# Fitting a minibinder to a Clostridium phage minor head protein

How do you grip a surface that is both greasy and charged? Our site, on a phage minor head protein from Clostridium, mixes leucines, valines and a tyrosine with acidic and basic side chains. Covering the first group risks stripping water from the second.

The target sequence: MSNKRRKWTNTSFIRDRANCEKLGISAYRWRTSEDQRVRKSHVNMEGVIVFWDDPPNPEELIGEESLQGKHHAGECEGCRCYAESVVVLDLIKWPSKVYYQGKIQIMTKEQFEVIWNSKKQK

The starting binder, 71 residues long: NRFMNYKEGLVTLAKEIVGDPRDTRRFVRELRAAKTNAGLRRVAKRTLAASDPHPFPIFREQFRRIIAKLN

Predicted complex (target, then binder):
């Protein structure tokens, strides 16, 4: 239960993820805070599009020992990263970084749209 | 079709940012009925004005960005 004055919390992550599931929103762009103390593994995720059904392991992607495992933006307590929902592809600058099949890769709008549309089958 | 993509995006987001179920149904119906950018923008602005600012701004921010594209 959030107070209007509260900022980002893990409770908000759980609610937002559930709402995305309800609305059929399958992907988000990983956004970091402007805080200088953002973890290196999360800095590497800035701007990367991630599917909700395929969480990355940010530490492994930069060659570090995985202490936190696979997770989404905002999932870890104290994390100020957030998931900027992908609703309209025309709002995104293409080509864009996408986490897919175990790696961050660069995709055109057309390449991403094929995958994105396949996940709208719910 | 960009217009239809924006409309569907607004419909999707309206279901989250409008709290009252009756208002949600009405705004979704009005958004879907719009035929022009100007009409869609007008309904979308009314939808945003009726939205709950309390939730994190992620969905409301995306809603505003779509409105800005409907000039």
């Amino acid at each position: 239960m959030s107070n209007k004055r509260r900022k980002w919390t893990n409770t908000s992550f759980i609610r937002d993820r559930a709402n995305c599931e309800k609305l059929g929103i399958s992907a988000y762009r990983w956004r970091t805070s402007e805080d200088q103390r953002v973890r290196k593994s999360h800095v590497n995720m800035e701007g990367v599009i991630v599917f909700w059904d395929d969480p990355p392991n940010p530490e492994e992607l930069i060659g570090e020992e995985s202490l936190q495992g696979k997770h989404h933006a905002g999932e870890c307590e104290g994390c100020r990263c957030y998931a900027e929902s992908v609703v309209v592809l025309d709002l995104i600058k293409w080509p864009s970084k996408v986490y897919y099949q175990g790696k961050i890769q660069i995709m055109t709008k057309e390449q991403f749209e094929v995958i994105w549309n396949s996940k709208k089958q719910k | 079709n960009r217009f239809m993509n924006y409309k569907e995006g607004l419909v999707t987001l309206a279901k989250e940012i409008v709290g009252d179920p009756r208002d949600t149904r009405r705004f979704v119906r009005e958004l879907r009925a719009a035929k022009t950018n100007a009409g869609l923008r007008r309904v979308a602005k009314r939808t945003l004005a009726a939205s709950d600012p309390h939730p994190f701004p992620i969905f409301r921010e995306q809603f505003r960005r779509i409105i800005a594209k409907l000039n």

All structures and binding effects here were computed, not measured. Each round made one edit to the best binder so far, which we will call the reference.

## Round 1: R65->W

Once R65->W was introduced, the predicted interaction weakened sharply. In the binder's fourth helix, R65 had rested against target L91 and hydrogen-bonded to its backbone. With tryptophan, no reliable bound arrangement emerged. Perhaps the rigid ring could not follow arginine's flexible path.

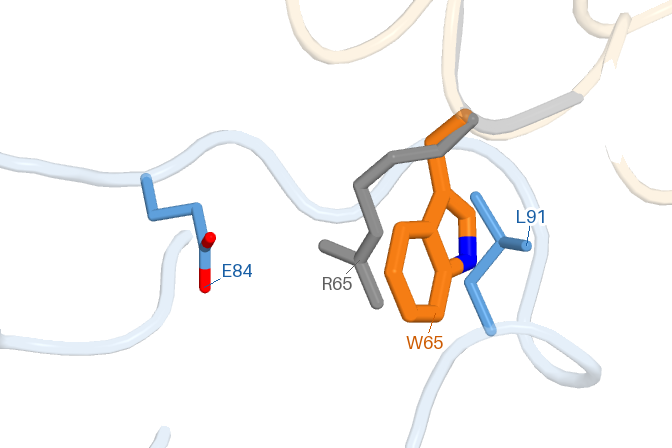
R65->W laid onto the earlier pose near target E84 and L91, with the old side chain gray, the new one orange and target residues blue. Only one of the repeated predictions is pictured each time, with dashes for its possible hydrogen bonds; a bond that most other predictions lack is treated as absent in the text.

## Round 2: L13->W

The predicted consequence of L13->W for complex formation was a heavy loss. Leucine, in the binder's first helix, had sat against target V87, and the variant could not be placed with confidence. Both side chains are hydrophobic, so size was the likely problem.

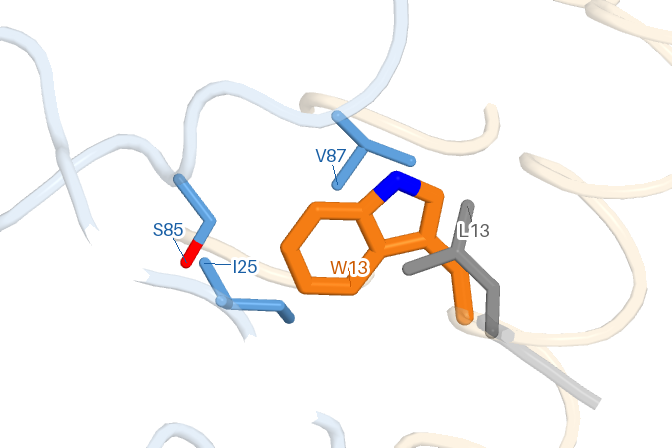
L13->W beside target I25, S85 and V87.

## Round 3: G9->W

As a result of G9->W, computed affinity fell steeply. This first-helix glycine had only grazed target V87 and V88, and tryptophan left no dependable pose. Light contact at a glycine can mean that the chains pass too closely for a large side chain.

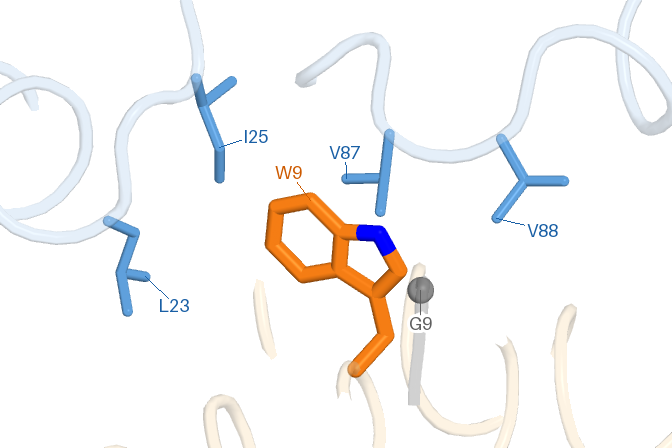
G9->W near target L23, I25, V87 and V88.

## Round 4: E61->R

With E61->R, much predicted affinity was gained, and the variant became the reference. The fourth-helix glutamate had lacked a steady partner, and arginine merely brushed target Y82. Meanwhile, target D90 traded a salt bridge with binder R2 for a hydrogen bond with binder N5. These contacts hardly explain the gain, though reversing a negative charge near target E84 may have helped.

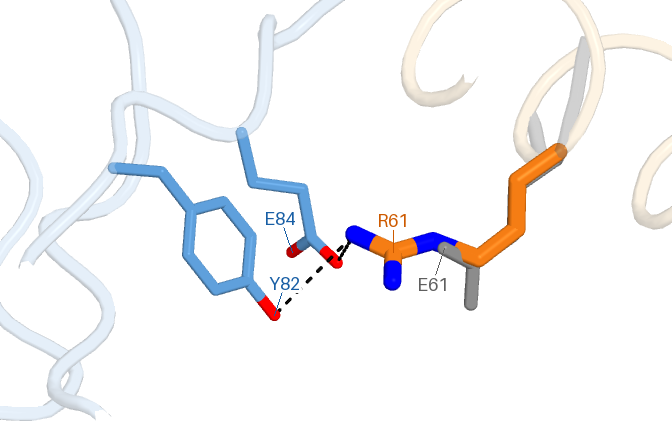
E61->R beside target Y82 and E84.

## Round 5: F59->I

Following F59->I, the design was predicted to bind far more weakly. From the fourth helix, phenylalanine had nestled among target N19, C20, I25 and S85. Isoleucine kept no steady contact, suggesting that a hydrophobic group needed the ring's reach to be useful here.

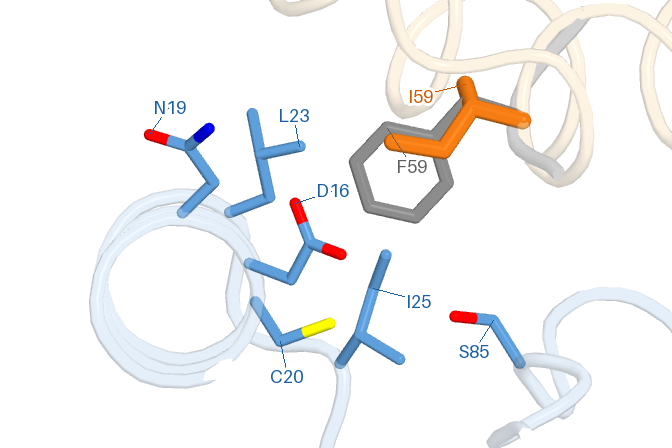
F59->I with target N19, C20, I25 and S85.

## Round 6: I58->R

Were the binder to take on I58->R, the prediction ran, it would lose binding. Arginine preserved this fourth-helix contact with target Y82 and added a salt bridge to target D16. However, binder T12 lost target L23, and binder F59 lost target C20. The charge pair apparently did not repay the lost packing.

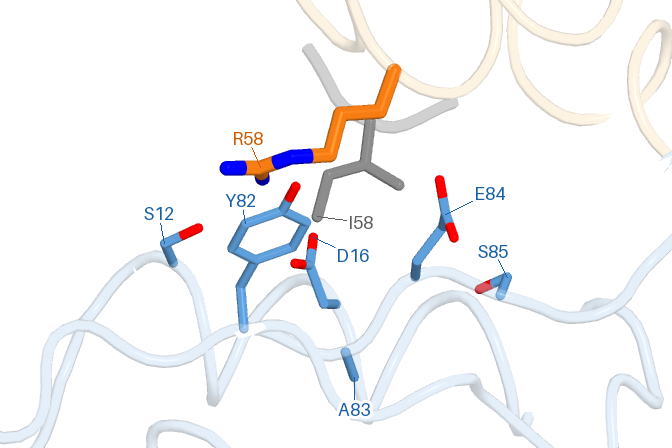
I58->R near target D16 and Y82.

## Round 7: I58->L

Once I58->L was in place, the modelled interaction weakened. Leucine still leaned on target Y82, while target D90 switched from binder N5 back to R2. Isoleucine's branching may have seated the helix better, but the local contacts did not settle the question.

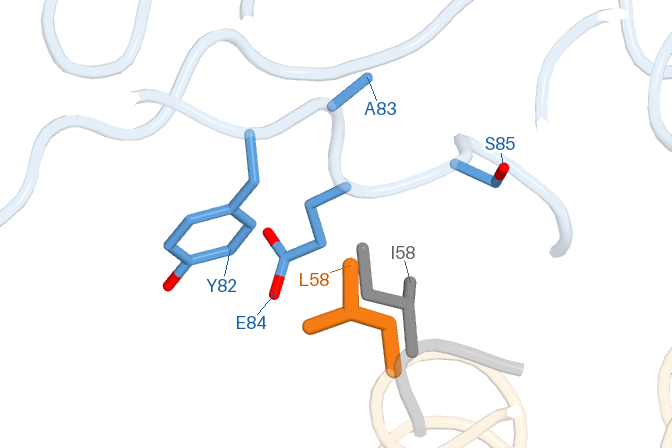
I58->L beside target Y82, A83, E84 and S85.

## Round 8: E16->I

For complex formation, E16->I meant a large predicted gain, and it joined R61 in the reference. This first-helix position gave up a hydrogen bond to target N19 but still lay against N19 and L23, and binder F59 gained contact with target D16. Isoleucine plausibly covered this patch without the cost of partly burying a charge.

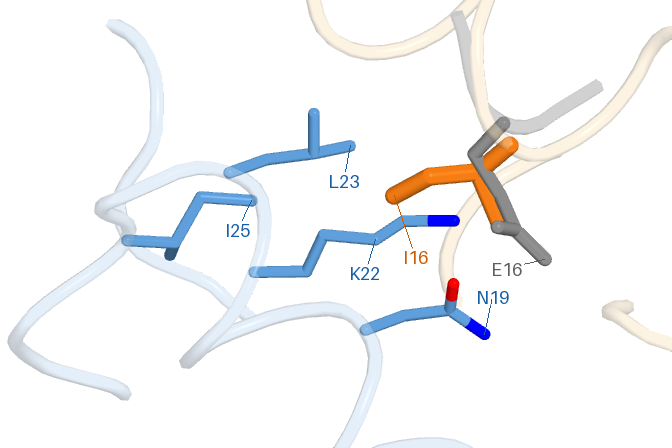
E16->I near target N19, K22, L23 and I25.

## Round 9: F59->Y

As a result of F59->Y, expected affinity dropped greatly. Tyrosine hydrogen-bonded to target S85 and stayed against it, but surrendered the packing with target D16, N19 and C20. Binder R65 also lost a salt bridge to target E84. Accommodating the hydroxyl probably displaced the ring.

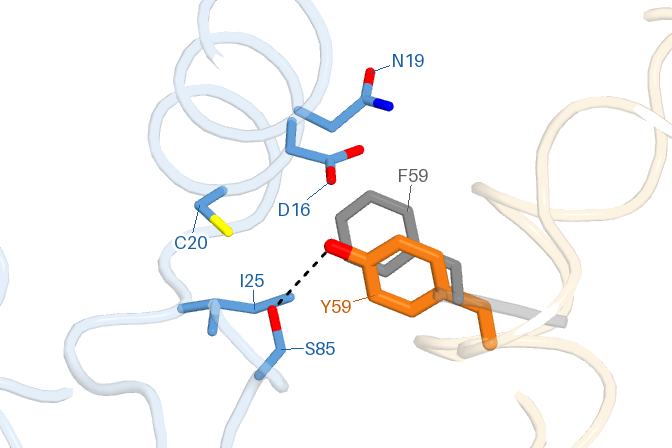
F59->Y among target D16, N19, C20 and S85.

## Round 10: I16->Q

Through I16->Q, much of the predicted affinity toward the target was lost. Glutamine still touched target N19 and L23, but binder F59 slipped from target D16 and C20. Since glutamate and neutral glutamine both fared poorly against isoleucine, the position seemed to prefer a nonpolar group, beyond simply an uncharged one.

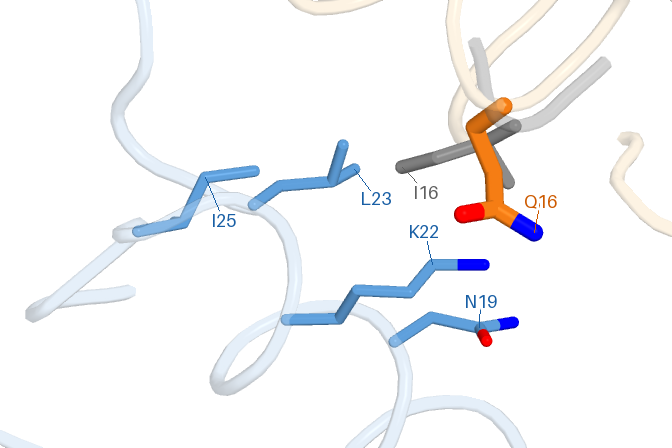
I16->Q beside target N19 and L23.

## Round 11: G9->R

Following G9->R, modelled binding was much weaker. Glycine's glancing approach to target V87 and V88 gave way to a complex with no trustworthy geometry. Arginine is flexible, but presumably brought too much bulk, along with a charge, to those valines.

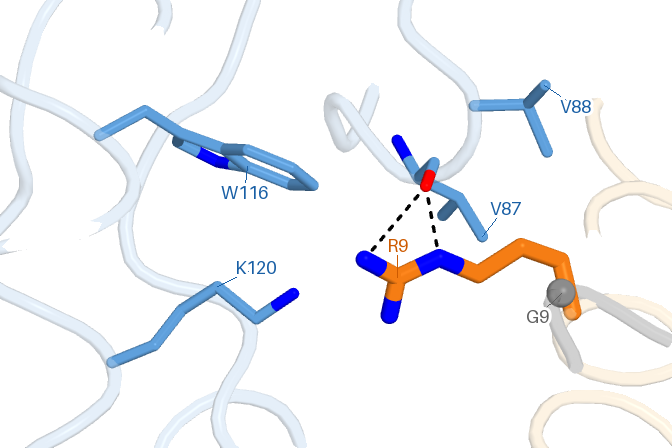
G9->R with target V87, V88, W116 and K120.

## Round 12: G9->L

Were the binder to adopt G9->L, a severe loss of binding was expected. Again, no convincing pose remained. Leucine should suit target V87 and V88 chemically, so its failure, alongside tryptophan and arginine, pointed to a shortage of room.

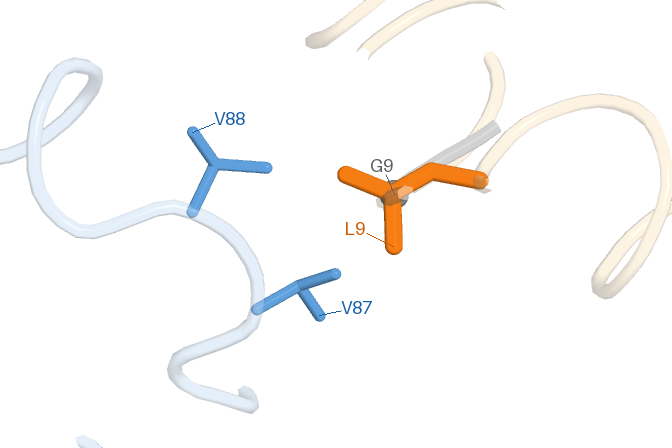
G9->L beside target V87 and V88.

## Round 13: Q62->Y

Once Q62->Y was introduced, the computed interaction weakened greatly. The fourth-helix glutamine had touched target E84 and hydrogen-bonded to the backbone of target S85. Tyrosine instead bonded to the target backbone at V87 and V88 and pressed against V87 and L91. Binder T12, F59 and R65 each lost packing, suggesting that the ring fitted at their expense.

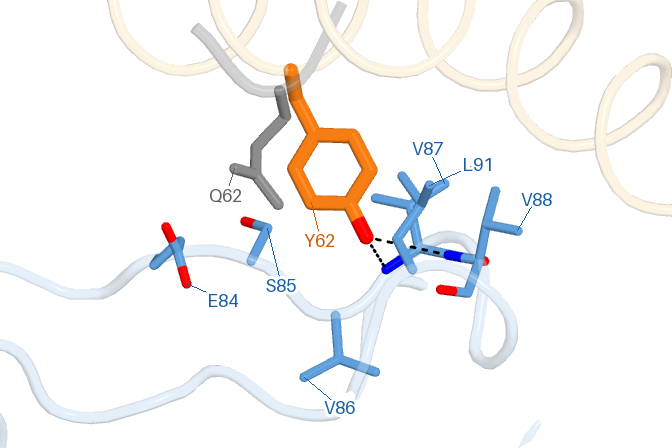
Q62->Y near target E84, S85, V87, V88 and L91.

## Round 14: F56->E

The consequence of F56->E was a large predicted loss in complex formation. This binder loop phenylalanine had lain against target R15. Glutamate formed a salt bridge with R15 and a hydrogen bond with target N19, but approached the negative target D16. Repulsion and the missing ring probably outweighed the new bonds.

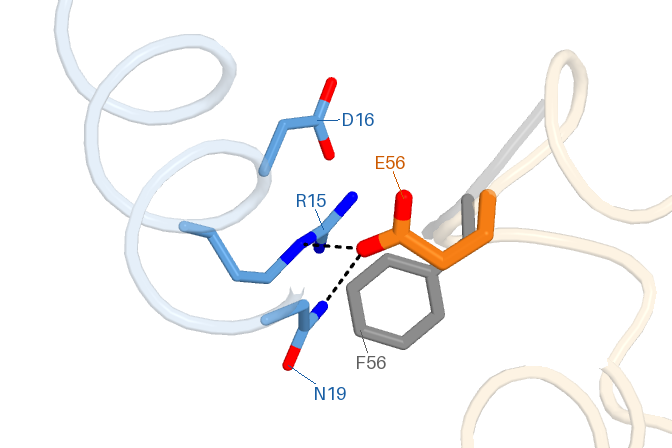
F56->E with target R15, D16 and N19.

## Round 15: P55->E

As a result of P55->E, predicted affinity increased, and the reference now carried E55 with I16 and R61. A backbone hydrogen bond to target R15 was replaced by a salt bridge. From this loop position, glutamate could apparently engage the arginine while leaving binder F56 against it.

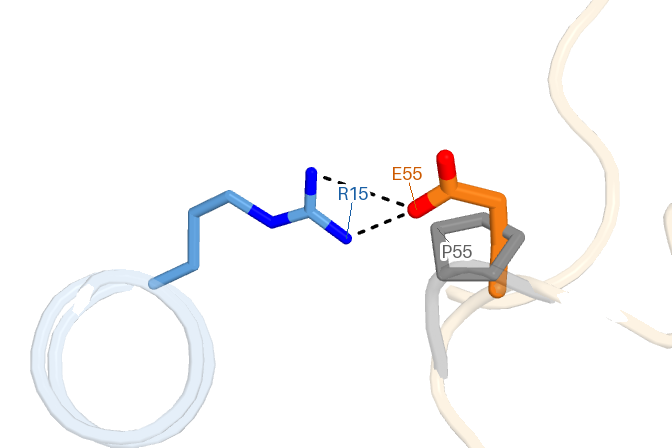
P55->E beside target R15.

## Round 16: F59->Y

With F59->Y applied to the updated reference, computed affinity was lost, though less dramatically than before. Tyrosine now touched and hydrogen-bonded to both target D16 and S85, yet still abandoned target N19 and C20. Polar bonds again seemed a poor trade for phenylalanine's fit.

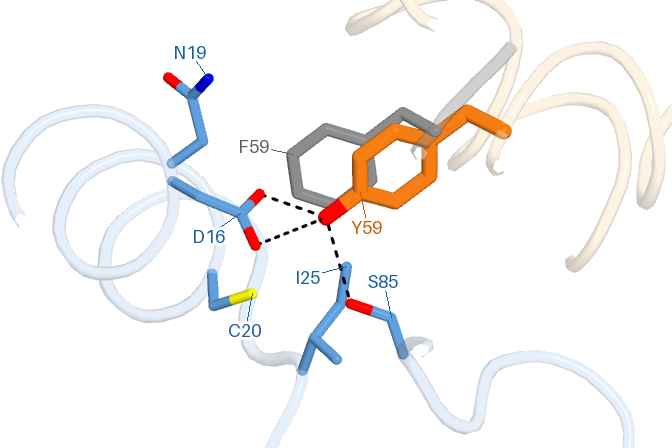
F59->Y near target D16, N19, C20 and S85.

## Round 17: F56->S

Following F56->S, the binder was expected to hold the target more weakly. Serine lost the ring's contact with target R15 and found no lasting substitute. Because serine adds no charge, this suggested that the ring itself mattered, and that glutamate had paid an additional penalty.

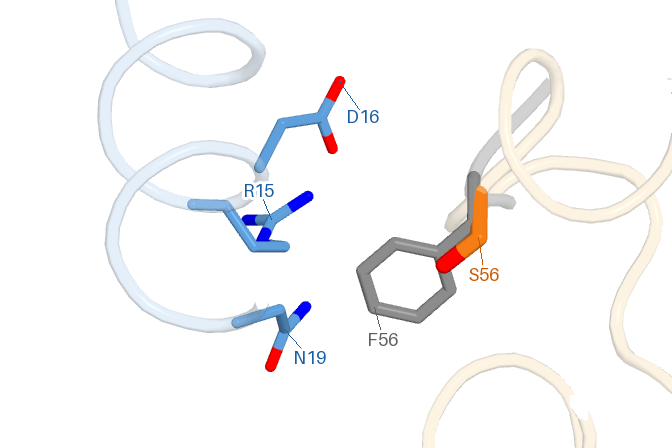
F56->S beside target R15, D16 and N19.

## Round 18: L13->V

Were the binder to take on L13->V, its predicted binding would be about the same, so the reference kept leucine. Valine still reached target V87, while binder F59 exchanged target N19 and C20 for I25. A smaller aliphatic group thus seemed acceptable where tryptophan had not been.

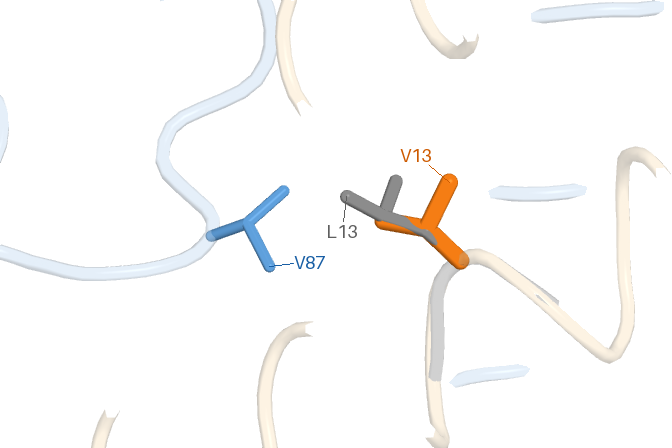
L13->V beside target V87.

## Round 19: Q62->Y

Once Q62->Y was introduced alongside E55, the predicted interaction again weakened sharply. Tyrosine kept contact with target E84 this time, but still swapped the backbone bond at target S85 for bonds at V87 and V88. Binder L13 lost target V87, and binder F59 lost target N19, consistent with the ring unsettling the surrounding interface.

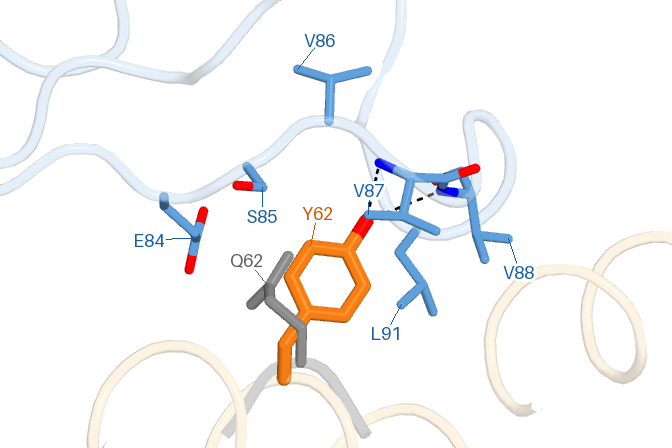
Q62->Y among target E84, S85, V87, V88 and L91.

## The design with E16->I/P55->E/E61->R

The best design of the series carried E16->I/P55->E/E61->R. It was predicted to bind far better than the start, with a confidently modelled interface. Here binder R61 formed a salt bridge with target E84, although it also sat near the positive target R31.

Its sequence: NRFMNYKEGLVTLAKIIVGDPRDTRRFVRELRAAKTNAGLRRVAKRTLAASDPHEFPIFRRQFRRIIAKLN

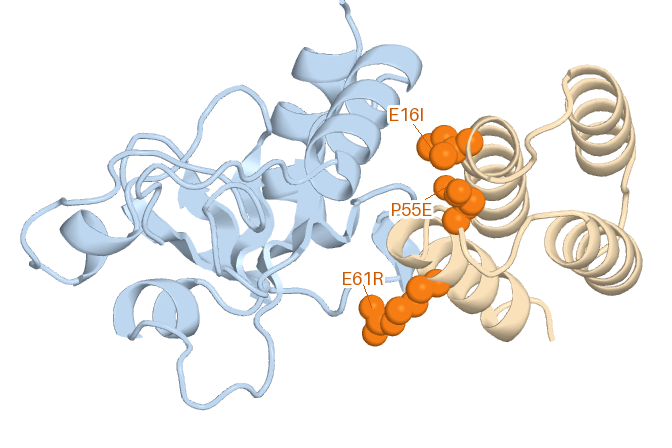
The whole final complex, with the target pale blue, the binder pale orange and the side chains of E16->I/P55->E/E61->R as orange spheres.

So what did this target want? Along the binder's first helix, the predictions favored compact nonpolar groups: isoleucine at 16 against target N19 and L23, and leucine or valine at 13 against target V87. Glycine at 9 beat every replacement tried, all of them large.

In the binder's loop, they favored an acid at 55 and phenylalanine at 56, both meeting target R15. Along its fourth helix, they favored isoleucine at 58 on target Y82, phenylalanine at 59 between target N19 and S85, glutamine at 62 bonding to the target backbone, and arginines at 61 and 65 facing target E84. Binder Y6, I66 and K69 covered the target's V88 to L91 stretch, but were never varied.

The predictions disfavored bulk at binder positions 9, 13 and 65, polar groups at 16, an acid at 56, and tyrosine at 59 or 62. Above all, they argued against buying a new hydrogen bond or salt bridge at the price of existing packing.